# Side-chain swaps in a minibinder against a Piscirickettsia TetR protein

The target is a bacterial regulatory protein of the TetR family from Piscirickettsia.

Target sequence: MNLIRKNDKRLRLLESARELIHTQGFSKTTLADIAQHADVPLGNVYYYYKTKEMLALAVIERFSKNLKYHLQGLNDLDGPVLRLNALLLEVEEEVTVIAESGYFLNSLSLEFSREQGVLGQATRALFCQLLSWIEQQFVQLVSSEHAAECAQKYMSQLQGAALLTQALADTYVLEKQLCDLKRWIEGLTQ

Starting binder sequence: MEEHIKQVKEALENGMPISKVYFFYVLDDMTLAQFREIQKAVQAYYGRRLAENYPELFPNGNYPKN

Structure prediction before any mutation:
Amino acid sequence: MNLIRKNDKRLRLLESARELIHTQGFSKTTLADIAQHADVPLGNVYYYYKTKEMLALAVIERFSKNLKYHLQGLNDLDGPVLRLNALLLEVEEEVTVIAESGYFLNSLSLEFSREQGVLGQATRALFCQLLSWIEQQFVQLVSSEHAAECAQKYMSQLQGAALLTQALADTYVLEKQLCDLKRWIEGLTQ
Amino acid sequence: MEEHIKQVKEALENGMPISKVYFFYVLDDMTLAQFREIQKAVQAYYGRRLAENYPELFPNGNYPKN
């Protein structure tokens, strides 16, 4: 536990909301559940977030901001193959969590992609951000004409592998599918 | 900031997913310089992991440090 974060109630609420959305789903989670998990009195929670929807939006926006800076950092790696494989390695290192609770990005899509309001809009923007960065790597590997197609293949295989790993509770599914995806990416340089 | 970065490095070495490291350790009031220190620690970790898993992409055995 990080002692610096222990005294920040707002941060504890965000962390707890992310965890509960991930492990038990947004629909089943109440603001009181989040308050209890965060060890924050429910009355204090209303000072920060009036509804669980506002708190979920804050979770999505925090995740989106941090993803943006992380992807910018990956651009420091030498070349698009290494950058794309770095992202796959990050997903592979989550394999146990993915088998138990799913890949968090998929959890957000399942919970919010049908929503017409701000939660759905924020979730779609998050996916567009990631897909756009992936496409930028494929522009360098193939061509601008084929980059979108390759990015959608990469993203679909990554998300599908994570989904099946969760659905089947089988870590081998993720490992095998991402290994095949890495081979495909590396073959594009030949 | 030294103690905060130490905690980031410990979390990574203990298996915390990178996505959680950013979510938990990037504070709202951090300067860009402070965020870049966290980013460097994360990059050093996954750079090492990349070199271990994809040695052909690091033919001289070099990977990001710091």
């Amino acid at each position: 536990m990080n002692l610096i974060r222990k005294n920040d109630k707002r941060l504890r609420l965000l962390e707890s909301a992310r965890e509960l959305i991930h492990t038990q789903g947004f629909s089943k989670t109440t603001l009181a559940d989040i308050a209890q998990h965060a060890d924050v009195p429910l009355g204090n929670v209303y000072y920060y977030y009036k509804t669980k929807e506002m708190l979920a939006l804050a979770v999505i926006e925090r995740f989106s901001k941090n993803l943006k800076y992380h992807l910018q950092g990956l651009n420091d790696l030498d070349g698009p193959v290494l950058r794309l494989n770095a992202l796959l390695l990050e997903v592979e290192e989550e394999v146990t969590v993915i088998a138990e609770s799913g890949y968090f990005l998929n959890s957000l899509s399942l919970e919010f992609s049908r929503e017409q309001g701000v939660l759905g809009q924020a979730t779609r923007a998050l996916f567009c951000q990631l897909l756009s960065w992936i496409e930028q790597q494929f522009v360098q590997l193939v061509s601008s004409e084929h980059a979108a197609e390759c990015a959608q293949k990469y993203m679909s295989q990554l998300q599908g592998a994570a989904l099946l790993t969760q659905a089947l509770a089988d870590t081998y599914v993720l490992e095998k599918q991402l290994c095949d995806l890495k081979r495909w990416i590396e073959g594009l340089t030949q | 900031m030294e103690e905060h970065i130490k905690q980031v490095k410990e979390a990574l070495e203990n298996g915390m997913p990178i996505s959680k490291v950013y979510f938990f350790y990037v504070l709202d009031d951090m300067t860009l310089a402070q965020f870049r220190e966290i980013q460097k620690a994360v990059q050093a970790y996954y750079g090492r992991r990349l070199a271990e898993n994809y040695p052909e992409l690091f033919p001289n055995g070099n990977y990001p440090k710091n």

All structures and outcomes here come from comparing computed models of the complex, not from measurement.

## Variant 1: F35Y

The starting design is the first reference. In its third helix, F35 rests against target Y69, and the swap adds a hydroxyl to the ring. Predicted binding is essentially unchanged, so the reference stays. Y35 keeps the contact and hydrogen-bonds to target N66, while binder R36 pairs with target D76. These polar bonds may only repay the cost of displacing water.

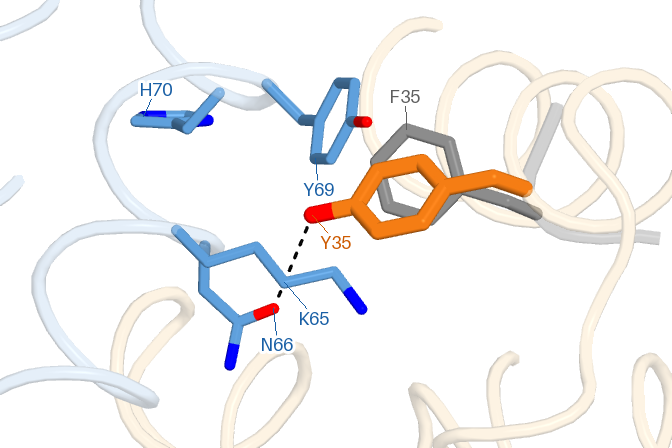
F35Y beside target N66 and Y69, with the old side chain gray, the new one orange and target residues blue. Dashes in these pictures mark polar contacts in a single prediction; the discussion ignores those that don't recur across predictions.

## Variant 2: F24R

F24, in binder helix 2, lies against target R5 and E15 and has a backbone hydrogen bond with R5. Arginine here is predicted to improve binding, and the variant becomes the reference. R24 gives up those R5 contacts but forms a salt bridge with E15, and binder S19 gains a backbone hydrogen bond with target R18. A flexible, positive side chain probably suits the acidic neighbor better than a ring does.

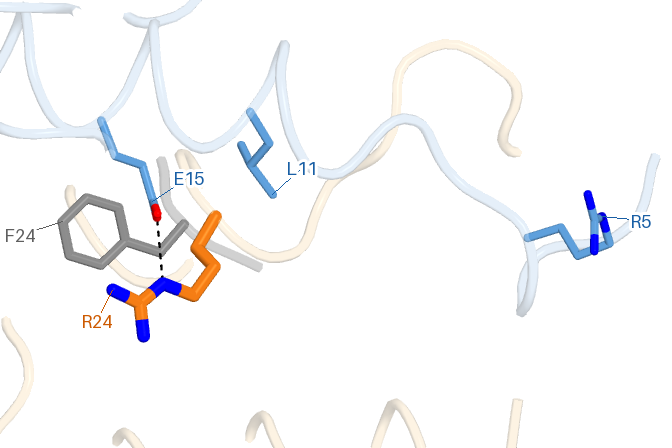
F24R with target R5, L11 and E15.

## Variant 3: Q43V+N53K

In binder helix 3, Q43 hydrogen-bonds to target D76 and the backbone of G73, while N53 touches target L89. With both swapped, the modelled interaction gets stronger, and the pair is carried forward. V43 nestles against target G73, L74 and L77, and K53 forms a salt bridge with target E92. Nonpolar packing and charge pairing could each help, but their shares cannot be separated.

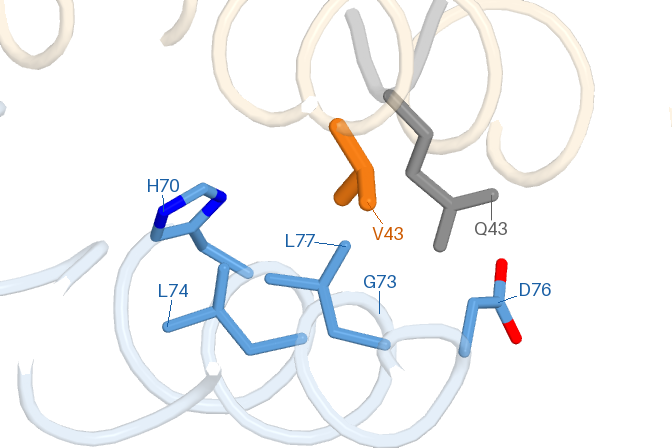
Q43V among target G73, L74, D76 and L77.

## Variant 4: R49Y+K53F

Binder R49 and K53 form salt bridges from helix 3 to target E93 and E92, respectively. Making both aromatic is predicted to destabilize the complex severely, and the reference stands. Y49 leans on target L89 and E93, while F53 finds no lasting partner. Removing both positive charges opposite an acidic patch is a likely cause, though the bulky rings may also fit poorly.

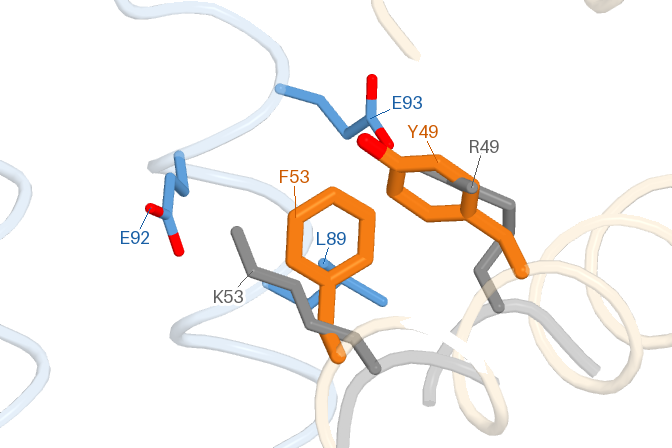
R49Y+K53F opposite target L89, E92 and E93.

## Variant 5: Y46I

In the reference, Y46 of binder helix 3 contacts target L89 and E90. The isoleucine variant is expected to be a stronger binder and takes over as the reference. I46 sits against target A86 and E90, and binder S19 regains a backbone hydrogen bond with target R18 that was lost in variant 3. The compact side chain may let the helices fit together more comfortably.

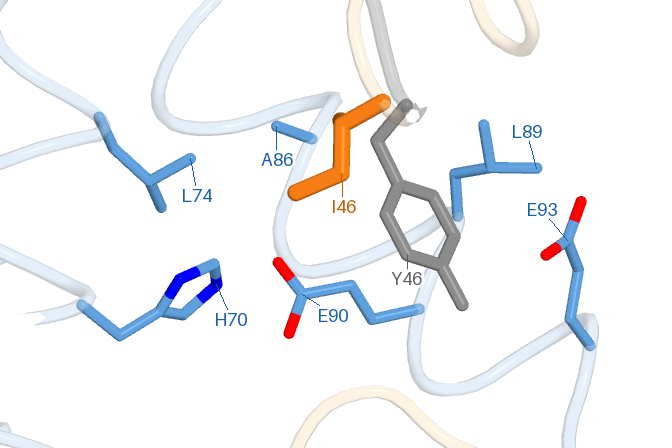
Y46I near target A86, L89 and E90.

## Variant 6: F23D

F23, in binder helix 2, is surrounded by target L14, E15, R18, V59, R62 and F63. Exchanging it for aspartate leaves the modelled interaction about as strong as before, and the swap is not kept. D23 loses the packing but forms salt bridges with R18 and R62, retaining a backbone hydrogen bond with the latter. Charge pairing apparently compensates for the missing ring.

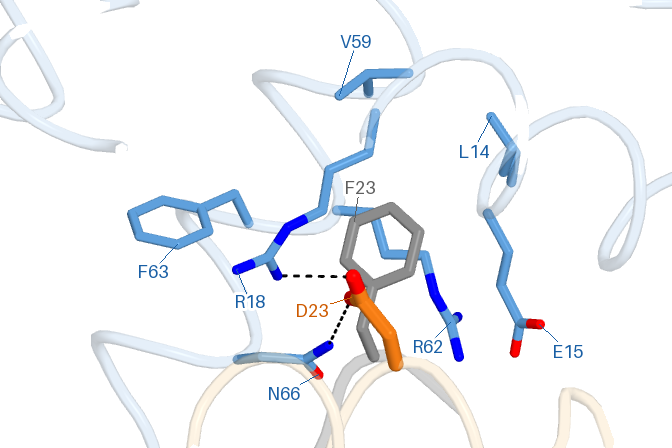
F23D with target L14, R18, R62 and F63.

## Variant 7: V26I

V26, in the loop after binder helix 2, has a backbone hydrogen bond with target R62. The calculation has no clear preference for isoleucine, so valine remains. I26 makes the same bond, and its extra carbon seems to find nothing useful to touch.

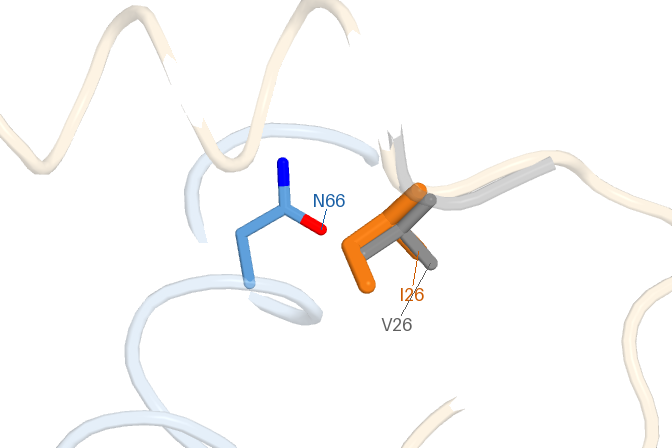
V26I near target N66.

## Variant 8: L50F

L50, in binder helix 3, fits against target N85, A86 and L89. Phenylalanine is predicted to impair binding and is set aside. F50 trades A86 for target L82, while binder I18, Y22 and V43 lose contacts with target H70, N66 and L74, respectively. Such scattered losses suggest that the larger ring nudges the binder out of position.

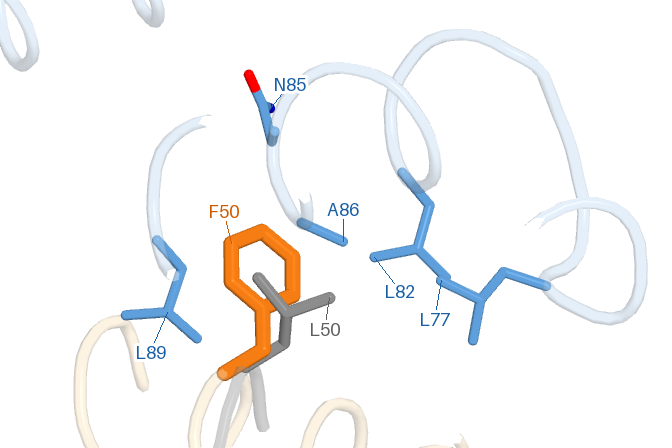
L50F facing target L82, N85, A86 and L89.

## Variant 9: R24K

Binder R24 pairs with target E15 but also lies near the positive target R5. With lysine, expected binding is much the same, and the reference keeps arginine. K24 touches E15 without a salt bridge, so that particular bond is probably not the whole reason for the gain from F24R.

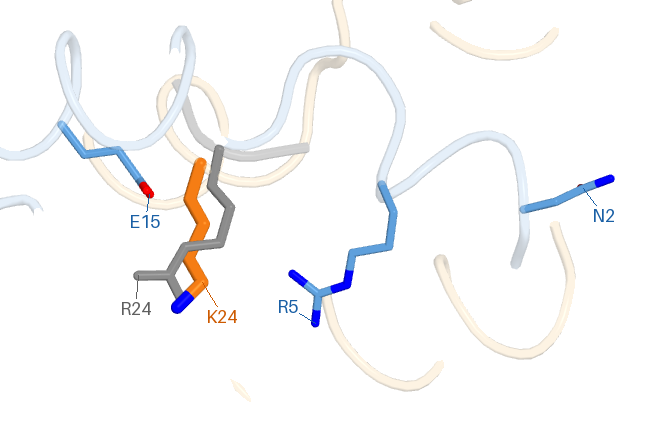
R24K with target N2, R5 and E15.

## Variant 10: R49N

This swap puts a short, neutral amide in place of binder R49, the salt-bridge partner of target E93. The predicted stability of the complex holds steady, and R49 stays. N49 hydrogen-bonds to E93, so a polar contact seems sufficient. The loss in variant 4 therefore more likely reflects the tyrosine, the change at binder position 53, or the combination.

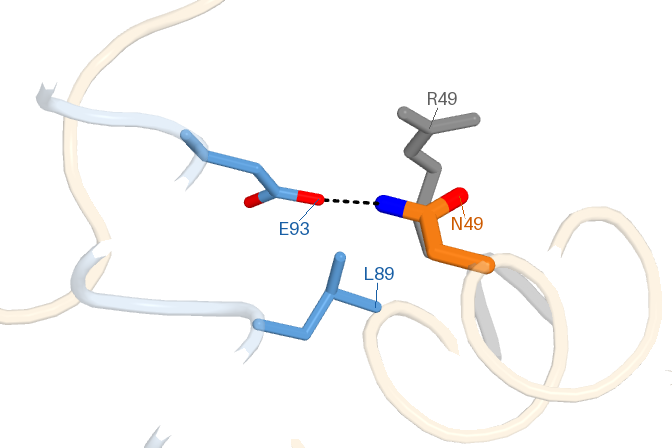
R49N beside target L89 and E93.

## Variant 11: F35I

Binder F35, still resting on target Y69, now becomes a branched aliphatic residue. The swap is favored by the calculation and enters the reference. I35 keeps the Y69 contact, binder V26 now reaches Y69 too, and binder Q39 hydrogen-bonds to target Q72. Unlike tyrosine, the smaller isoleucine may leave room for its neighbors to settle against the target.

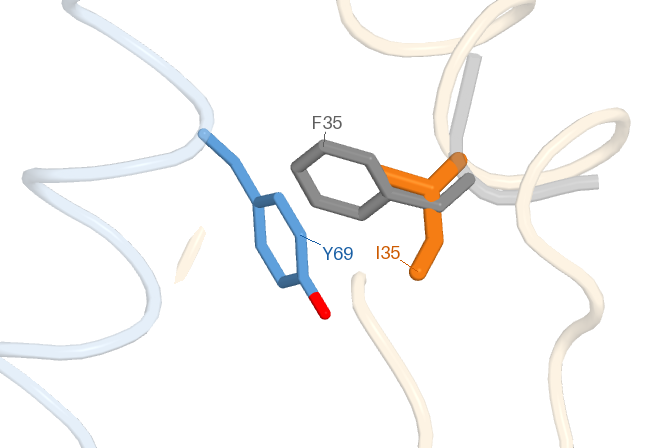
F35I against target Y69.

## Variant 12: R36E+L50F

In binder helix 3, R36 forms a salt bridge with target D76, and L50 contacts target N85, A86 and L89. The double variant is expected to be a weaker binder, so neither swap is retained. E36 has no stable target contact, and F50 again lacks the contact with A86. Since L50F is disfavored alone, it could explain the result without any cost from the charge reversal.

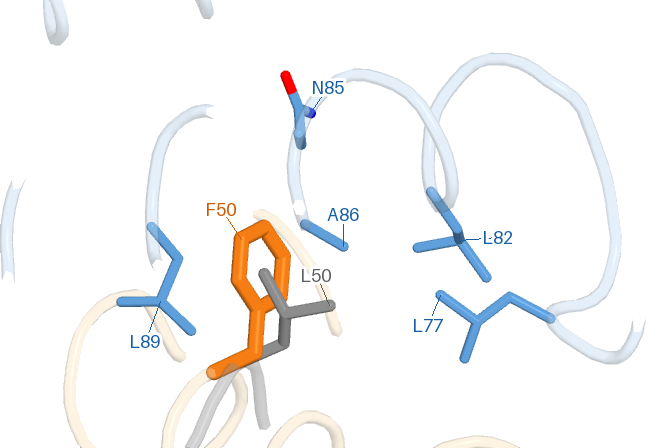
L50F with target N85, A86 and L89.

## Variant 13: L27F

L27, in the loop after binder helix 2, has no persistent target contact in the reference. Phenylalanine makes little difference to predicted binding and is not adopted. F27 reaches target L3 and I4, but binder D28 loses its salt bridge with target R62. The gain and loss may cancel.

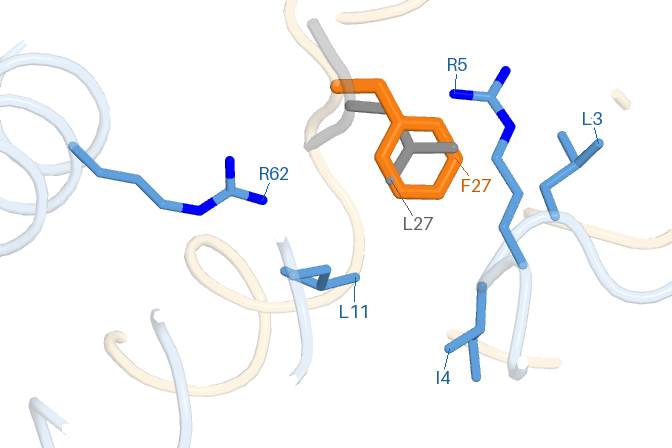
L27F near target L3, I4 and R62.

## Variant 14: K20R+F23L

In binder helix 2, K20 pairs with target E19, and F23 fills the site between target L14 and F63. Together the swaps are neutral in the calculation, leaving the reference as it is. R20 keeps the salt bridge and touches the like-charged target R18. L23 contacts target L14, E15 and R18 but no longer V59, R62 or F63. The contacts do not explain why this loss is tolerated.

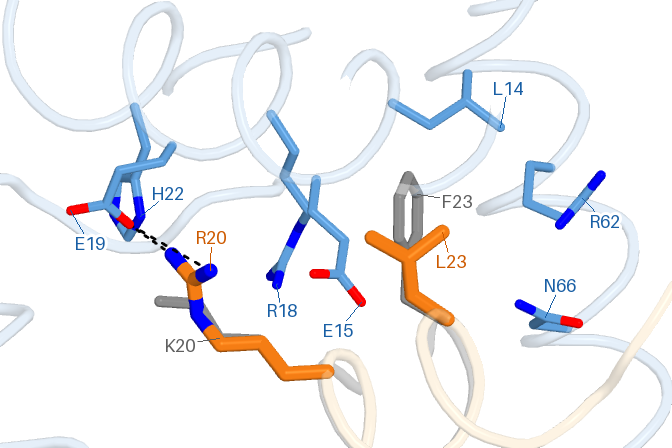
K20R+F23L with target L14, E15, R18, E19 and R62.

## Variant 15: V43I

Binder V43 lies against target G73, L74 and L77, and isoleucine enlarges it by one carbon. The modelled interaction is about equally strong, so valine is kept. I43 touches the same residues, while binder Q39 loses its hydrogen bond to target Q72. The patch appears to accept either branched side chain.

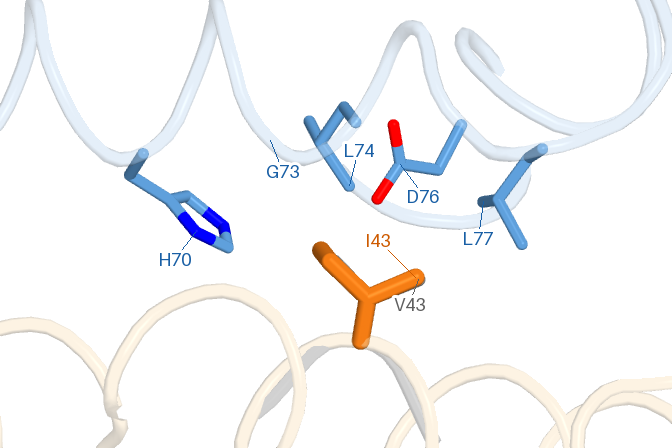
V43I among target G73, L74 and L77.

## Variant 16: R36A

Binder R36, the partner of target D76, is trimmed to alanine. No appreciable change in binding is predicted, and the reference holds. A36 has no steady contact with the target, suggesting that the salt bridge contributes little, as is common for charge pairs exposed to water.

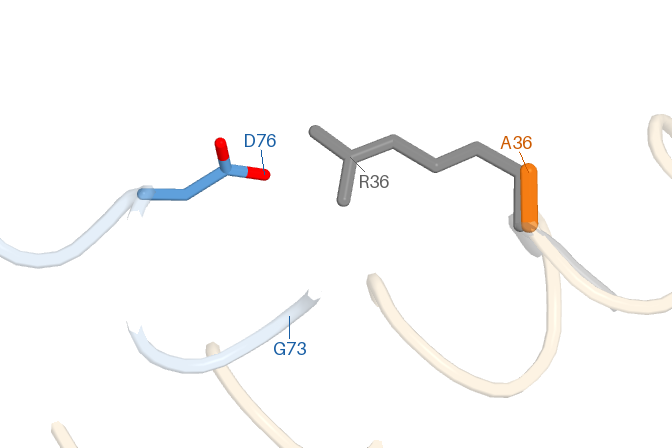
R36A near target G73 and D76.

## The final design: F24R+F35I+Q43V+Y46I+N53K

The best design is variant 11, which is expected to be a much stronger binder than the start. Its interface is predicted with confidence.

Final binder sequence: MEEHIKQVKEALENGMPISKVYFRYVLDDMTLAQIREIQKAVVAYIGRRLAEKYPELFPNGNYPKN

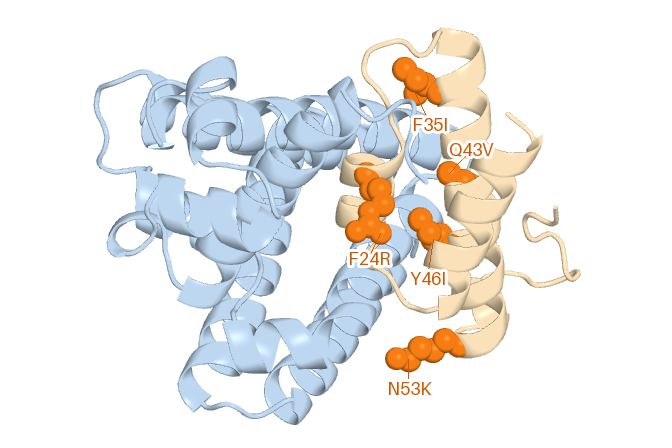
The final complex, with the target pale blue, the binder pale orange and the side chains that differ from the start as orange spheres.

## What this target wants from a binder

Along binder helix 3, the predictions favor compact aliphatic side chains: isoleucine at 35 against target Y69, valine or isoleucine at 43 against target L74 and L77, isoleucine at 46 against target A86, and leucine at 50 against target A86 and L89. The gain at 43 is seen only together with N53K.

Opposite the target's glutamates, they favor positive or polar residues: arginine or lysine at binder position 24 for E15, arginine or asparagine at 49 for E93, and probably lysine at 53 for E92. Binder position 23 makes extensive contacts, yet accepts either a ring for packing or an aspartate for the nearby target arginines. The single swaps at binder positions 26, 27 and 36 matter little. Binder Y22, D28 and Q39 also sit in the modelled interface, but their preferences are untested.

What the predictions advise against is aromatic bulk along helix 3. Rings fare worse than aliphatic residues at binder positions 35, 46 and 50, and the largest predicted loss comes when they replace the charges at 49 and 53 together.